Nanobody design against a putative START-like domain-containing protein from Rosoideae

Target sequence: MAQIAKIESHAELKSSAEKFYGFFKNNMSSFVQMFPQIFKNFEVVGGGEIRAGSVTKWTYDIGEGVMAAKIKIQALDDGNTSITFLVFEGDLLKVYNSFKAKLQLTKAGNGGSIVKWTLEFEKANANSPDPKIYAEQAIKVSKGIDAYLGRA

Starting nanobody (each chain is numbered sequentially): QVQLQESGGGLVQAGGSLRLSCAASGRTSSIYRMGWFRQAPGKEREFVAAITMLLGRTYDADSVKGRFAISRDNAKNTVYLQMNSLKPEDTAVYYCAASDGLGKYDVEGGYDYWGQGTQVTVSS

Backbone model:
Amino acid sequence: MAQIAKIESHAELKSSAEKFYGFFKNNMSSFVQMFPQIFKNFEVVGGGEIRAGSVTKWTYDIGEGVMAAKIKIQALDDGNTSITFLVFEGDLLKVYNSFKAKLQLTKAGNGGSIVKWTLEFEKANANSPDPKIYAEQAIKVSKGIDAYLGRA
Amino acid sequence: QVQLQESGGGLVQAGGSLRLSCAASGRTSSIYRMGWFRQAPGKEREFVAAITMLLGRTYDADSVKGRFAISRDNAKNTVYLQMNSLKPEDTAVYYCAASDGLGKYDVEGGYDYWGQGTQVTVSS
């Protein structure tokens, strides 16, 4: 029976929560250059900077061939260093009736942070798999950003 | 690590059918694509078919198109190769393969894990 489910994953980062969050929020357009094996195109519909309610278009490949999505920035919370992404159109909705991702940074000791990705989804069919591949890729991208930010 | 176990090989007359199975175990959540390759005696291993694990997109080599079909059962972490209208030229060891990276679906280098192989022999 289809129902709302969640998968969480996390990683420890060397970057502070504020530094990582600020980079992620303000530099999504750079992900195509930073991770070209994954991200193929990115745009903000209507242009401008990212804010709550922004609609973004992505093309990407996580091992399934090129996929497309429209993603709304459903919430953007600078104070709590979190971003909520709502997938409302695209190939992923062939297997899920709903799909949300939440990025959350929290402080860790020694100036670092913990990144947590929460995927919230409803399977479209009993045979739809859990989206573990998305959780794994989100962590991989997060570690890649962290490594980038560690370069002086 | 991922372990792959093939089954279903055997001897069959030309025109017949076989269904190969490949069960995946271990850290299967990292697998993006699974496929089948085959190797006839004295020849290089060649691509047969592949399927992606999230969307179920399928790819077939031209030599088997219309005769072979790859499918999956996510509940069992298993992929299948249905082989119909078999010809003596299909005689080979068939290998299951899995990828945890971004590689081409139709070359050996696009796959990170391999099974031991299962023999298919098609008699005339």
């Amino acid at each position: 029976m289809a129902q709302i489910a969640k998968i969480e994953s996390h990683a420890e980062l060397k970057s502070s929560a504020e530094k990582f969050y600020g980079f992620f929020k303000n530099n999504m357009s750079s992900f195509v250059q930073m991770f070209p094996q994954i991200f193929k195109n990115f745009e903000v519909v209507g242009g401008g900077e990212i804010r709550a309610g922004s609609v973004t278009k992505w093309t990407y490949d996580i091992g399934e061939g090129v996929m497309a999505a429209k993603i709304k920035i459903q919430a953007l919370d600078d104070g709590n260093t979190s971003i909520t992404f709502l997938v409302f159109e695209g190939d992923l909705l062939k297997v899920y009736n709903s799909f949300k991702a939440k990025l959350q940074l929290t402080k860790a000791g020694n100036g670092g942070s913990i990144v947590k990705w929460t995927l919230e989804f409803e399977k479209a069919n009993a045979n739809s798999p859990d989206p573990k591949i998305y959780a794994e890729q989100a962590i991989k991208v997060s570690k890649g950003i962290d490594a980038y930010l560690g370069r002086a | 690590q991922v372990q792959l176990q093939e089954s279903g090989g055997g001897l069959v007359q030309a025109g017949g059918s076989l269904r190969l199975s490949c069960a995946a175990s271990g850290r299967t959540s990292s697998i993006y694509r699974m496929g089948w390759f085959r190797q006839a005696p004295g020849k290089e291993r060649e691509f047969v078919a592949a399927i992606t694990m999230l969307l179920g997109r399928t790819y077939d080599a031209d030599s088997v198109k219309g005769r072979f079909a790859i499918s999956r059962d996510n509940a069992k972490n298993t992929v299948y190769l249905q082989m119909n209208s078999l010809k003596p030229e299909d005689t080979a060891v068939y290998y299951c393969a899995a990828s945890d990276g971004l590689g081409k679906y139709d070359v050996e280098g696009g796959y990170d894990y391999w099974g031991q192989g299962t023999q298919v022999t098609v008699s005339s």

All structures and effects of sequence changes described here are computed predictions, not measurements.

1. The first candidate makes L54P and L55P in CDR2 of the starting nanobody, which is the template (the best design so far). Both leucines hydrogen-bond to target E64 through the backbone. L54 also rests against target E64, Y96, P129 and Y134, and L55 against M67. Against the template, the candidate likely loses on binding. It has no reliable modelled pose. Proline lacks a backbone NH and restricts loop shape, which may disrupt the pairing with E64.

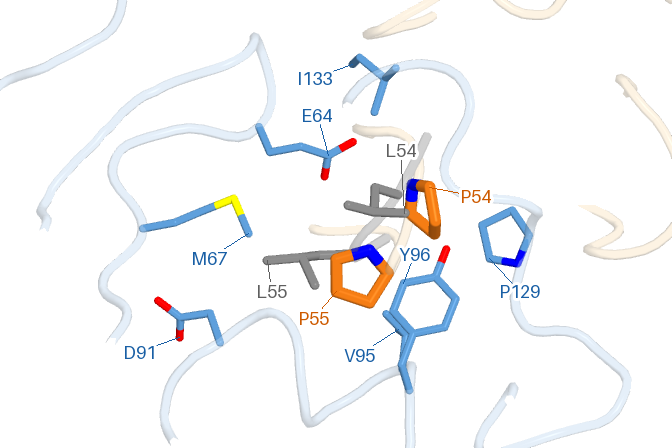
L54P and L55P overlaid on the template's pose near target E64, M67 and Y96, with old side chains gray, new ones orange and target residues blue. Only one of the repeated predictions is pictured each time, with dashes for its possible hydrogen bonds; the text counts only contacts that most of the models share.

2. R33E, L55Y and L102A span the three CDRs. R33 grazes target G63, L55 meets E64 and M67, and L102 lies against Q37 and I62. The combination appears detrimental to predicted binding. With no dependable pose the cause is open, though a glutamate near the target's acidic D61–E64 stretch could be repelled.

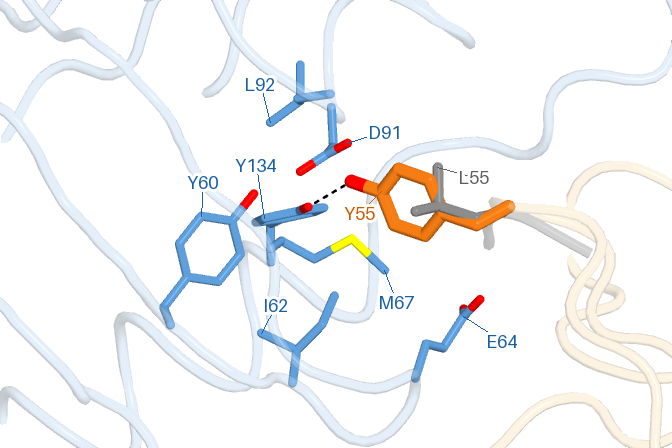
L55Y with target E64, M67, D91 and L92.

3. S30Y enlarges a CDR1 serine that just reaches target E136, while L55G removes the side chain lying on target M67. If both are introduced, binding is expected to weaken. The complex is too uncertain to interpret, but glycine may cost both nonpolar contact and loop stiffness.

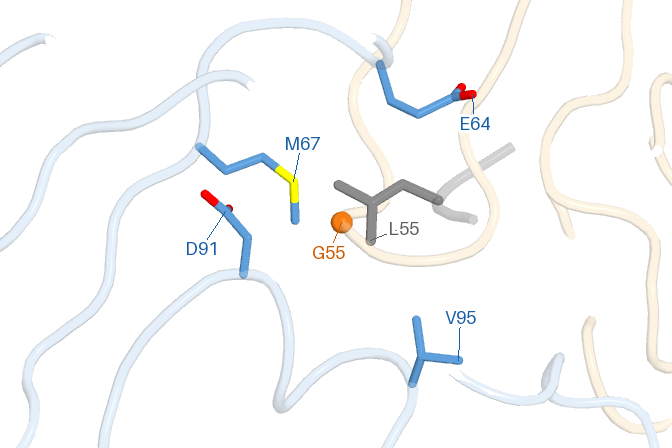
L55G with target E64, M67, D91 and V95.

4. The binder is altered by S30R, at the fringe of target E136, and L54H, where leucine sits among target Y96, P129 and Y134. Its predicted grip loosens. No credible pose emerges, so there is no sign that arginine pairs with E136, and either edit could be responsible.

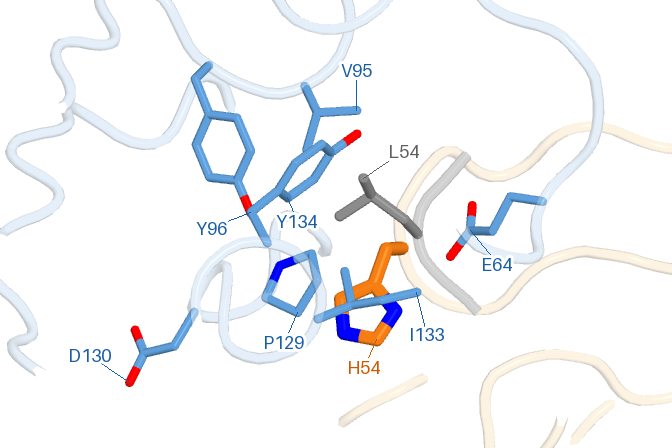
L54H with target E64, Y96, P129 and Y134.

5. L54I, R57M and Y59R all fall in CDR2. L54 occupies the patch by target Y96, R57 hydrogen-bonds to the backbone of target E64 and V66, and Y59 skims E64. The variant is predicted to reduce affinity. Its placement is unresolved, but methionine cannot supply arginine's hydrogen bonds, a plausible cost.

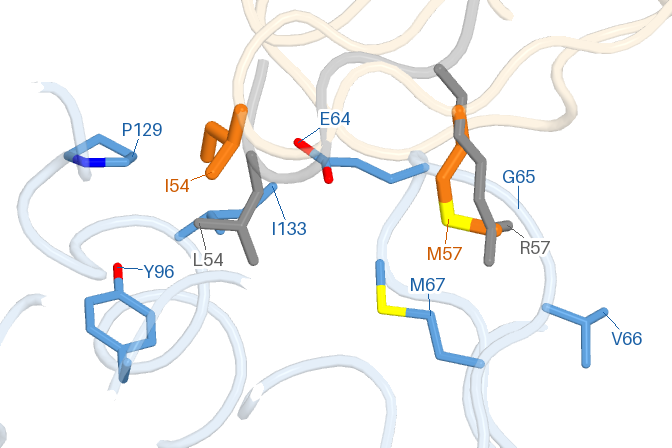
L54I and R57M with target E64, V66 and Y96.

6. L54F puts a ring in place of the leucine by target Y96 and Y134, and R57K shortens the residue bonded to the backbone of target E64 and V66. There is reason to expect weaker binding. The model settles on no pose. Lysine keeps the charge but lacks arginine's broad hydrogen-bonding head, so charge alone may not suffice.

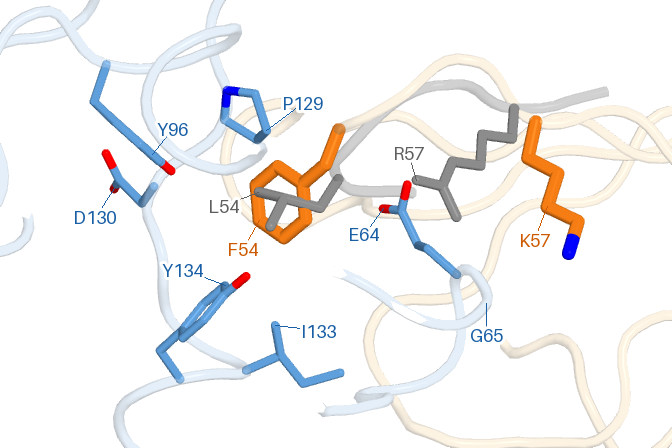
L54F and R57K with target E64, Y96 and Y134.

7. S29R replaces a CDR1 serine hydrogen-bonded to target E136, and Y59F removes the hydroxyl from a tyrosine at the edge of target E64. Against the template, this candidate likely loses on binding. The pose is uncertain, and the contacts do not say why.

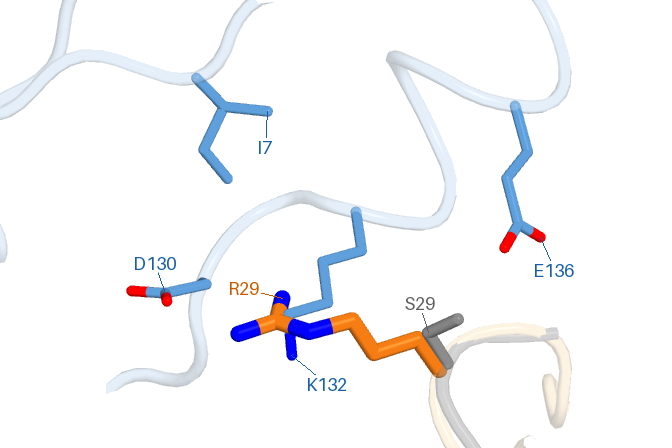
S29R overlaid on the template's pose near target K132 and E136.

8. L102S and Y105F change CDR3, where L102 leans on target Q37 and I62 and Y105 has no stable target contact. The pair appears beneficial to predicted binding and enters the template. S102 hydrogen-bonds to target Q137 and K140, and F105 lies against target E64 and G65. Serine may suit those polar partners, while a ring without a hydroxyl may settle more easily on the loop. Their shares cannot be separated.

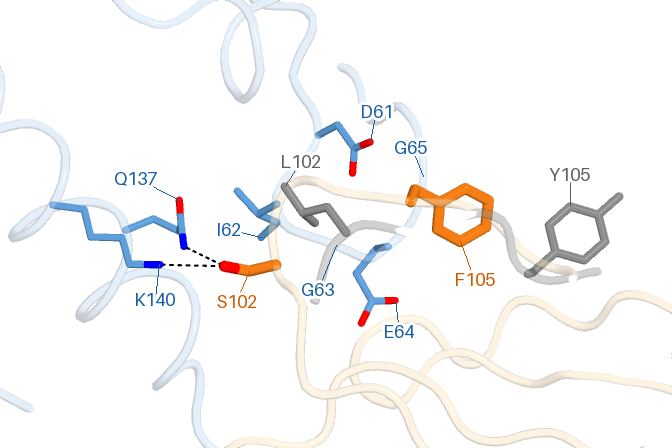
L102S and Y105F, with the two binders superimposed, near target E64, G65, Q137 and K140.

9. The next edits are I31Q, M53F and L55M. I31 has no lasting target contact, M53 brushes target E64 and P129, and L55 now touches target M67, D91 and V95 besides its backbone bond to E64. With all three introduced, binding is expected to improve, and they are carried forward. Q31 only grazes target E136, while F53 bonds to E64 through its backbone and rests on P129. M55 keeps leucine's contacts and also lies against target E64, L92 and K94. A flexible, unbranched chain may fit this surface better, though no edit is isolated.

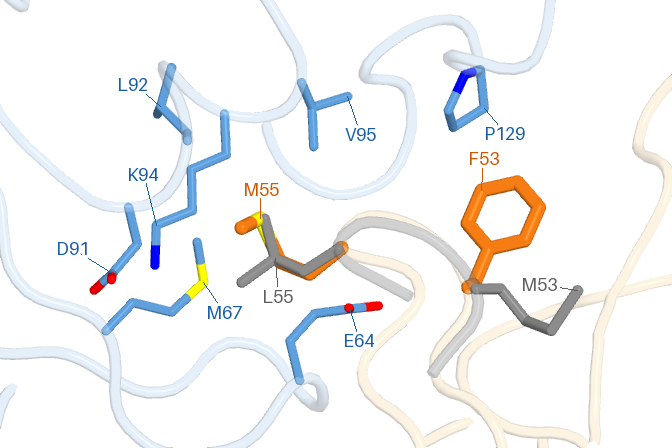
L55M and M53F with target M67, L92, V95 and P129.

10. The binder is altered by Y32H and L54H. Y32 has no steady partner in this template, and L54 still meets target E64, Y96, P129 and Y134. The predicted grip stays about the same, and the template is kept. H32 also finds no partner. H54 gives up Y96 and Y134 but adds a hydrogen bond to E64 and contact with target I133. Elsewhere, binder R57 loses its bond to E64, and CDR3 its hold on target Q37 and G63. Gains and losses may cancel, so the result of candidate 4 does not rule out histidine at 54.

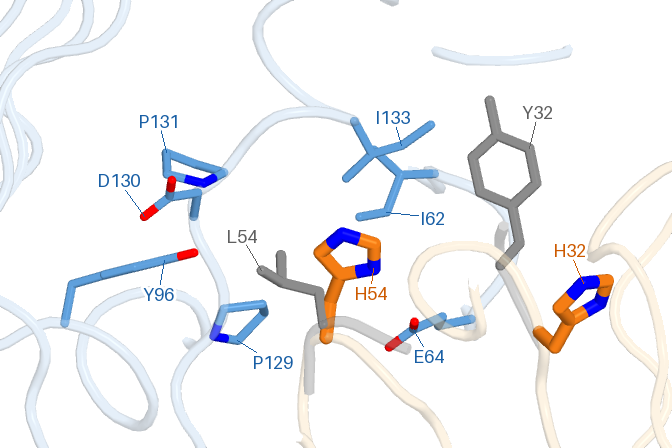
L54H and Y32H with target E64, Y96, P129 and I133.

11. L54R and F105E put charges in place of the leucine by target Y96 and Y134 and the ring covering target G63, E64 and G65. The variant is predicted to reduce affinity sharply. No trustworthy pose results. Arginine may fit the largely nonpolar patch poorly, and glutamate could be repelled by E64.

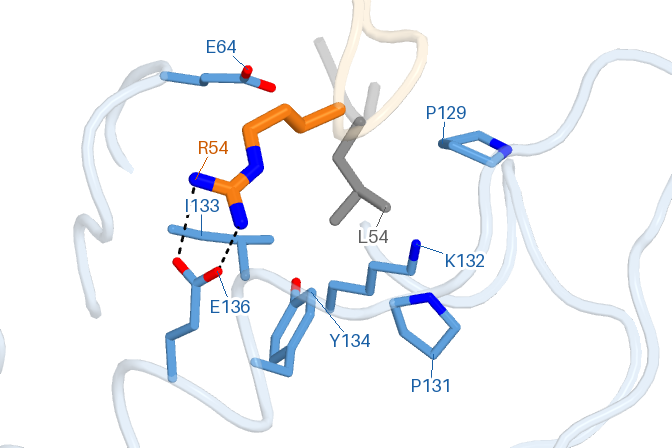
L54R with target E64, P129, I133 and Y134.

12. R57W replaces an arginine that bonds to the backbone of target E64 and V66 and now forms a salt bridge with D91. F105Y restores the hydroxyl on the ring over target G63–G65. There is reason to expect much weaker binding. The pose is unresolved, but tryptophan cannot keep the salt bridge, and the reversal at 105 may undo part of candidate 8's gain.

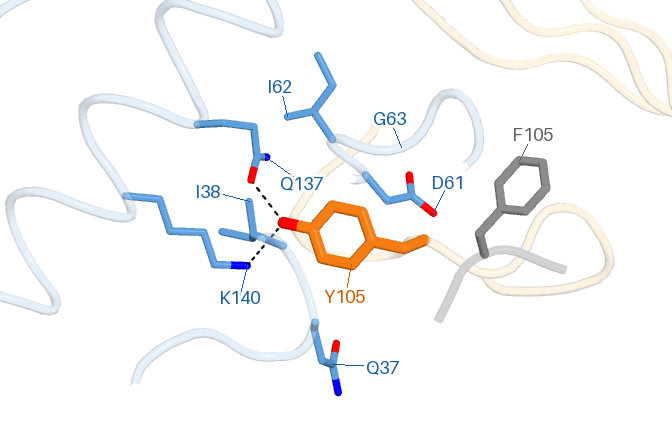
F105Y with target Q37, I62 and G63.

13. F53K changes the residue that rests on target P129 and bonds to E64 through its backbone. K104I changes a CDR3 lysine that skims target Q37. Against the template, the pair likely loses heavily on binding. No firm pose explains this, although position 53 may prefer a nonpolar side chain.

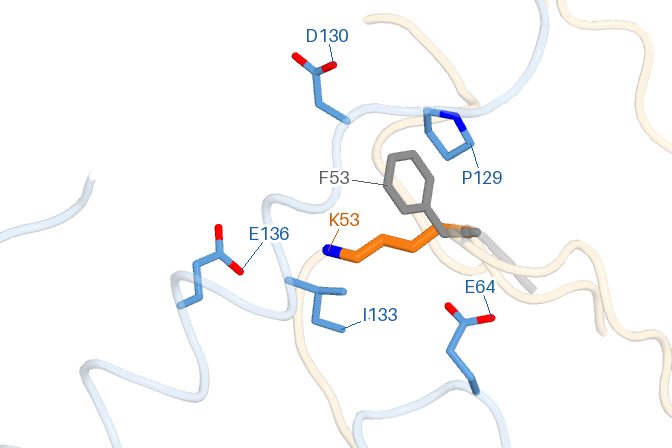
F53K with target E64, P129 and D130.

14. S30T adds a methyl to a serine now without stable target contact, and F53M returns the residue beside target P129 to methionine. The pair appears strongly beneficial to predicted binding and joins the template. T30 rests on target I133 and hydrogen-bonds to E136, while M53 keeps the backbone bond to E64. Binder Y32 gains target I62, G63 and Q137, although CDR2 sheds contacts with P129, K94 and the E64 backbone. Threonine's methyl and hydroxyl plausibly suit this mixed helix surface, but the smaller residue at 53 may also help CDR1 settle.

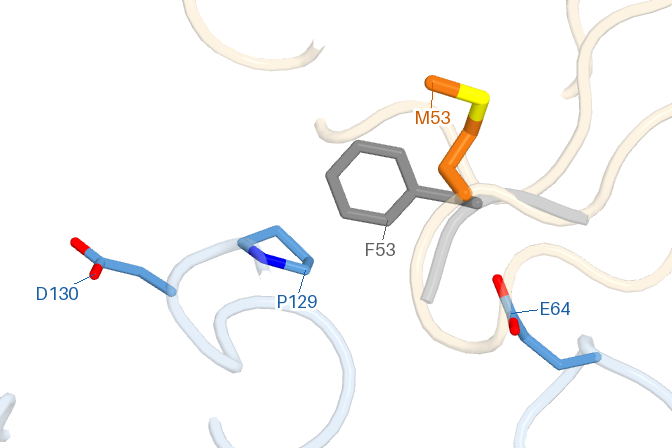
F53M with target E64, P129 and D130.

15. M55F replaces the methionine lying on target M67, D91, L92 and V95, and G103E a CDR3 glycine that grazes target Q37. If both are introduced, binding is expected to weaken greatly. Yet F55 keeps those partners and E103 forms a salt bridge with target K140. Binder R57 regains the E64 backbone but loses its bridge to D91, while Y32 and L54 lose close contact with target Q137 and E64, respectively. The added bulk may shift neighboring residues at a cost the new bridge cannot repay.

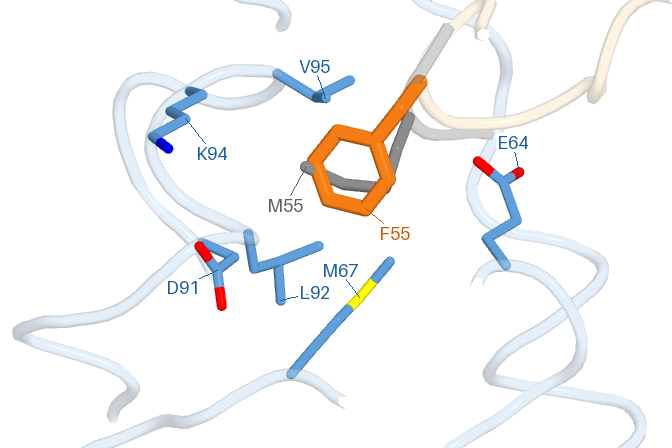
M55F with target M67, D91, L92 and V95.

16. The binder is altered by Y32R and T52H. Y32 lies against target I62, G63, I133 and Q137 and hydrogen-bonds to E136 and Q137, while T52 hydrogen-bonds to target E64. The predicted grip loosens markedly. R32 touches I133 and bonds to the I62 backbone, but tyrosine's bonds to the helix are gone. H52 touches E64 without a hydrogen bond, and binder R57 lets go of target V66. These lost polar contacts probably outweigh small packing gains in CDR2.

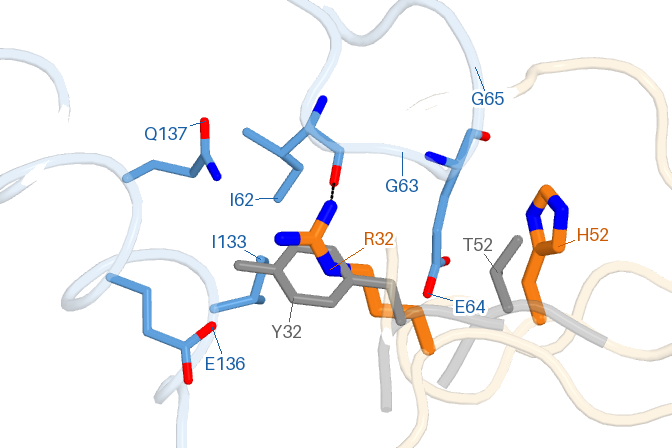
Y32R and T52H with target I62, E64, E136 and Q137.

17. M55R replaces the methionine against target M67, D91, L92 and V95, and F105Q the ring on target E64 and G65. The variant is predicted to reduce affinity greatly. R55 forms a salt bridge with D91 and bonds to the E64 backbone, but leaves L92 and V95. Q105 has no stable contact, and binder Y32 loses packing against target I62, G63 and Q137. The new polar bonds seem a poor exchange for nonpolar coverage.

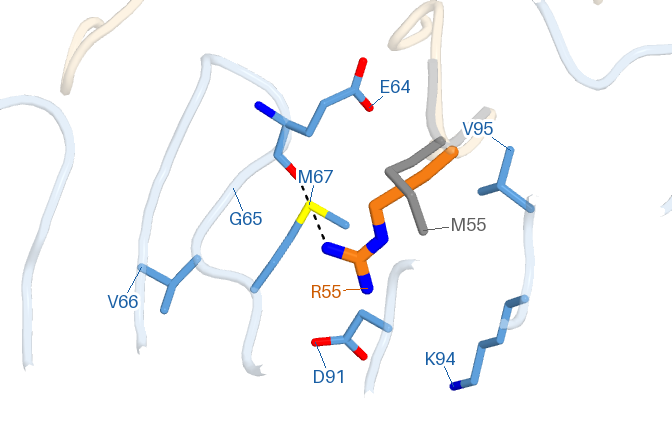
M55R with target E64, M67, D91 and V95.

18. T52I, L54N and G103L change the threonine bonded to target E64, the leucine on target Y96 and Y134, and the glycine near target Q37. There is reason to expect far weaker binding. The pose is unreliable, but isoleucine lacks threonine's hydroxyl and asparagine offers little nonpolar surface, so either could contribute.

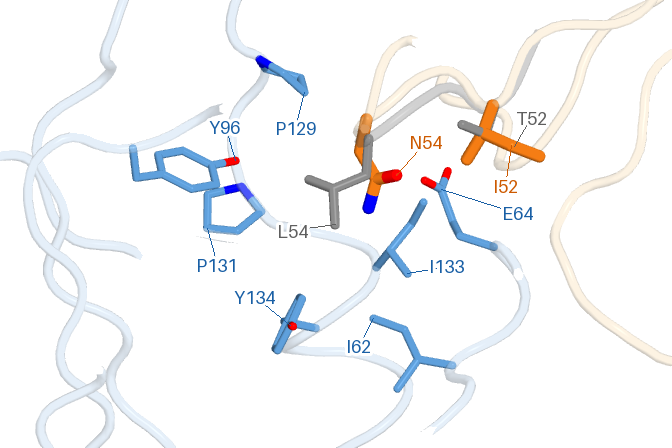
L54N and T52I overlaid on the template's pose near target E64, Y96 and Y134.

The best design is candidate 14, which differs from the start by S30T, I31Q, L55M, L102S and Y105F. It is predicted to bind far better than the start, with moderate confidence in the interface.

Final sequence: QVQLQESGGGLVQAGGSLRLSCAASGRTSTQYRMGWFRQAPGKEREFVAAITMLMGRTYDADSVKGRFAISRDNAKNTVYLQMNSLKPEDTAVYYCAASDGSGKFDVEGGYDYWGQGTQVTVSS

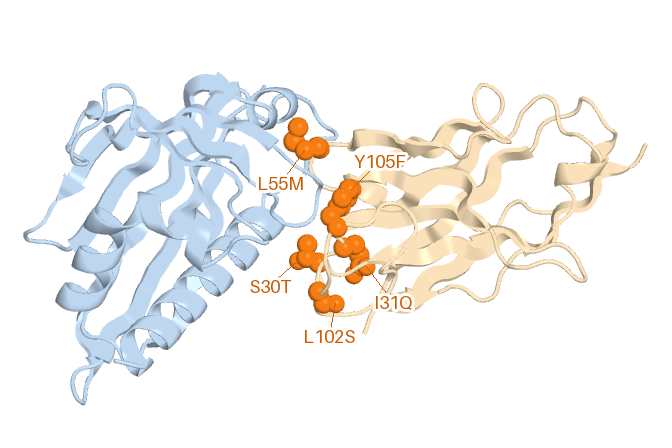
The final complex, with the target pale blue, the binder pale orange and side chains that differ from the start as orange spheres.

The predictions favor a binder built around target E64, held by the backbone of binder residues 53–55 and the hydroxyl of T52. Beside it they favor leucine at 54 against target Y96 and Y134, flexible methionine at 55 against M67, L92 and V95, and arginine at 57 for D91 and the V66 backbone. In CDR1, T30 and Y32 offer the mix of nonpolar surface and hydroxyls that suits target I133, E136 and Q137. In CDR3, phenylalanine at 105 covers target E64 and G65, and serine is favored at 102. Binder framework residues R72 and N74 add hydrogen bonds to target N127.

The predictions disfavor prolines at binder 54 and 55, glycine or aromatics at 55, larger residues at 52 or 103, and replacing R57 or F105. New salt bridges do not rescue candidates that lose contacts elsewhere. Every candidate combines edits, so these preferences for individual positions remain inferences.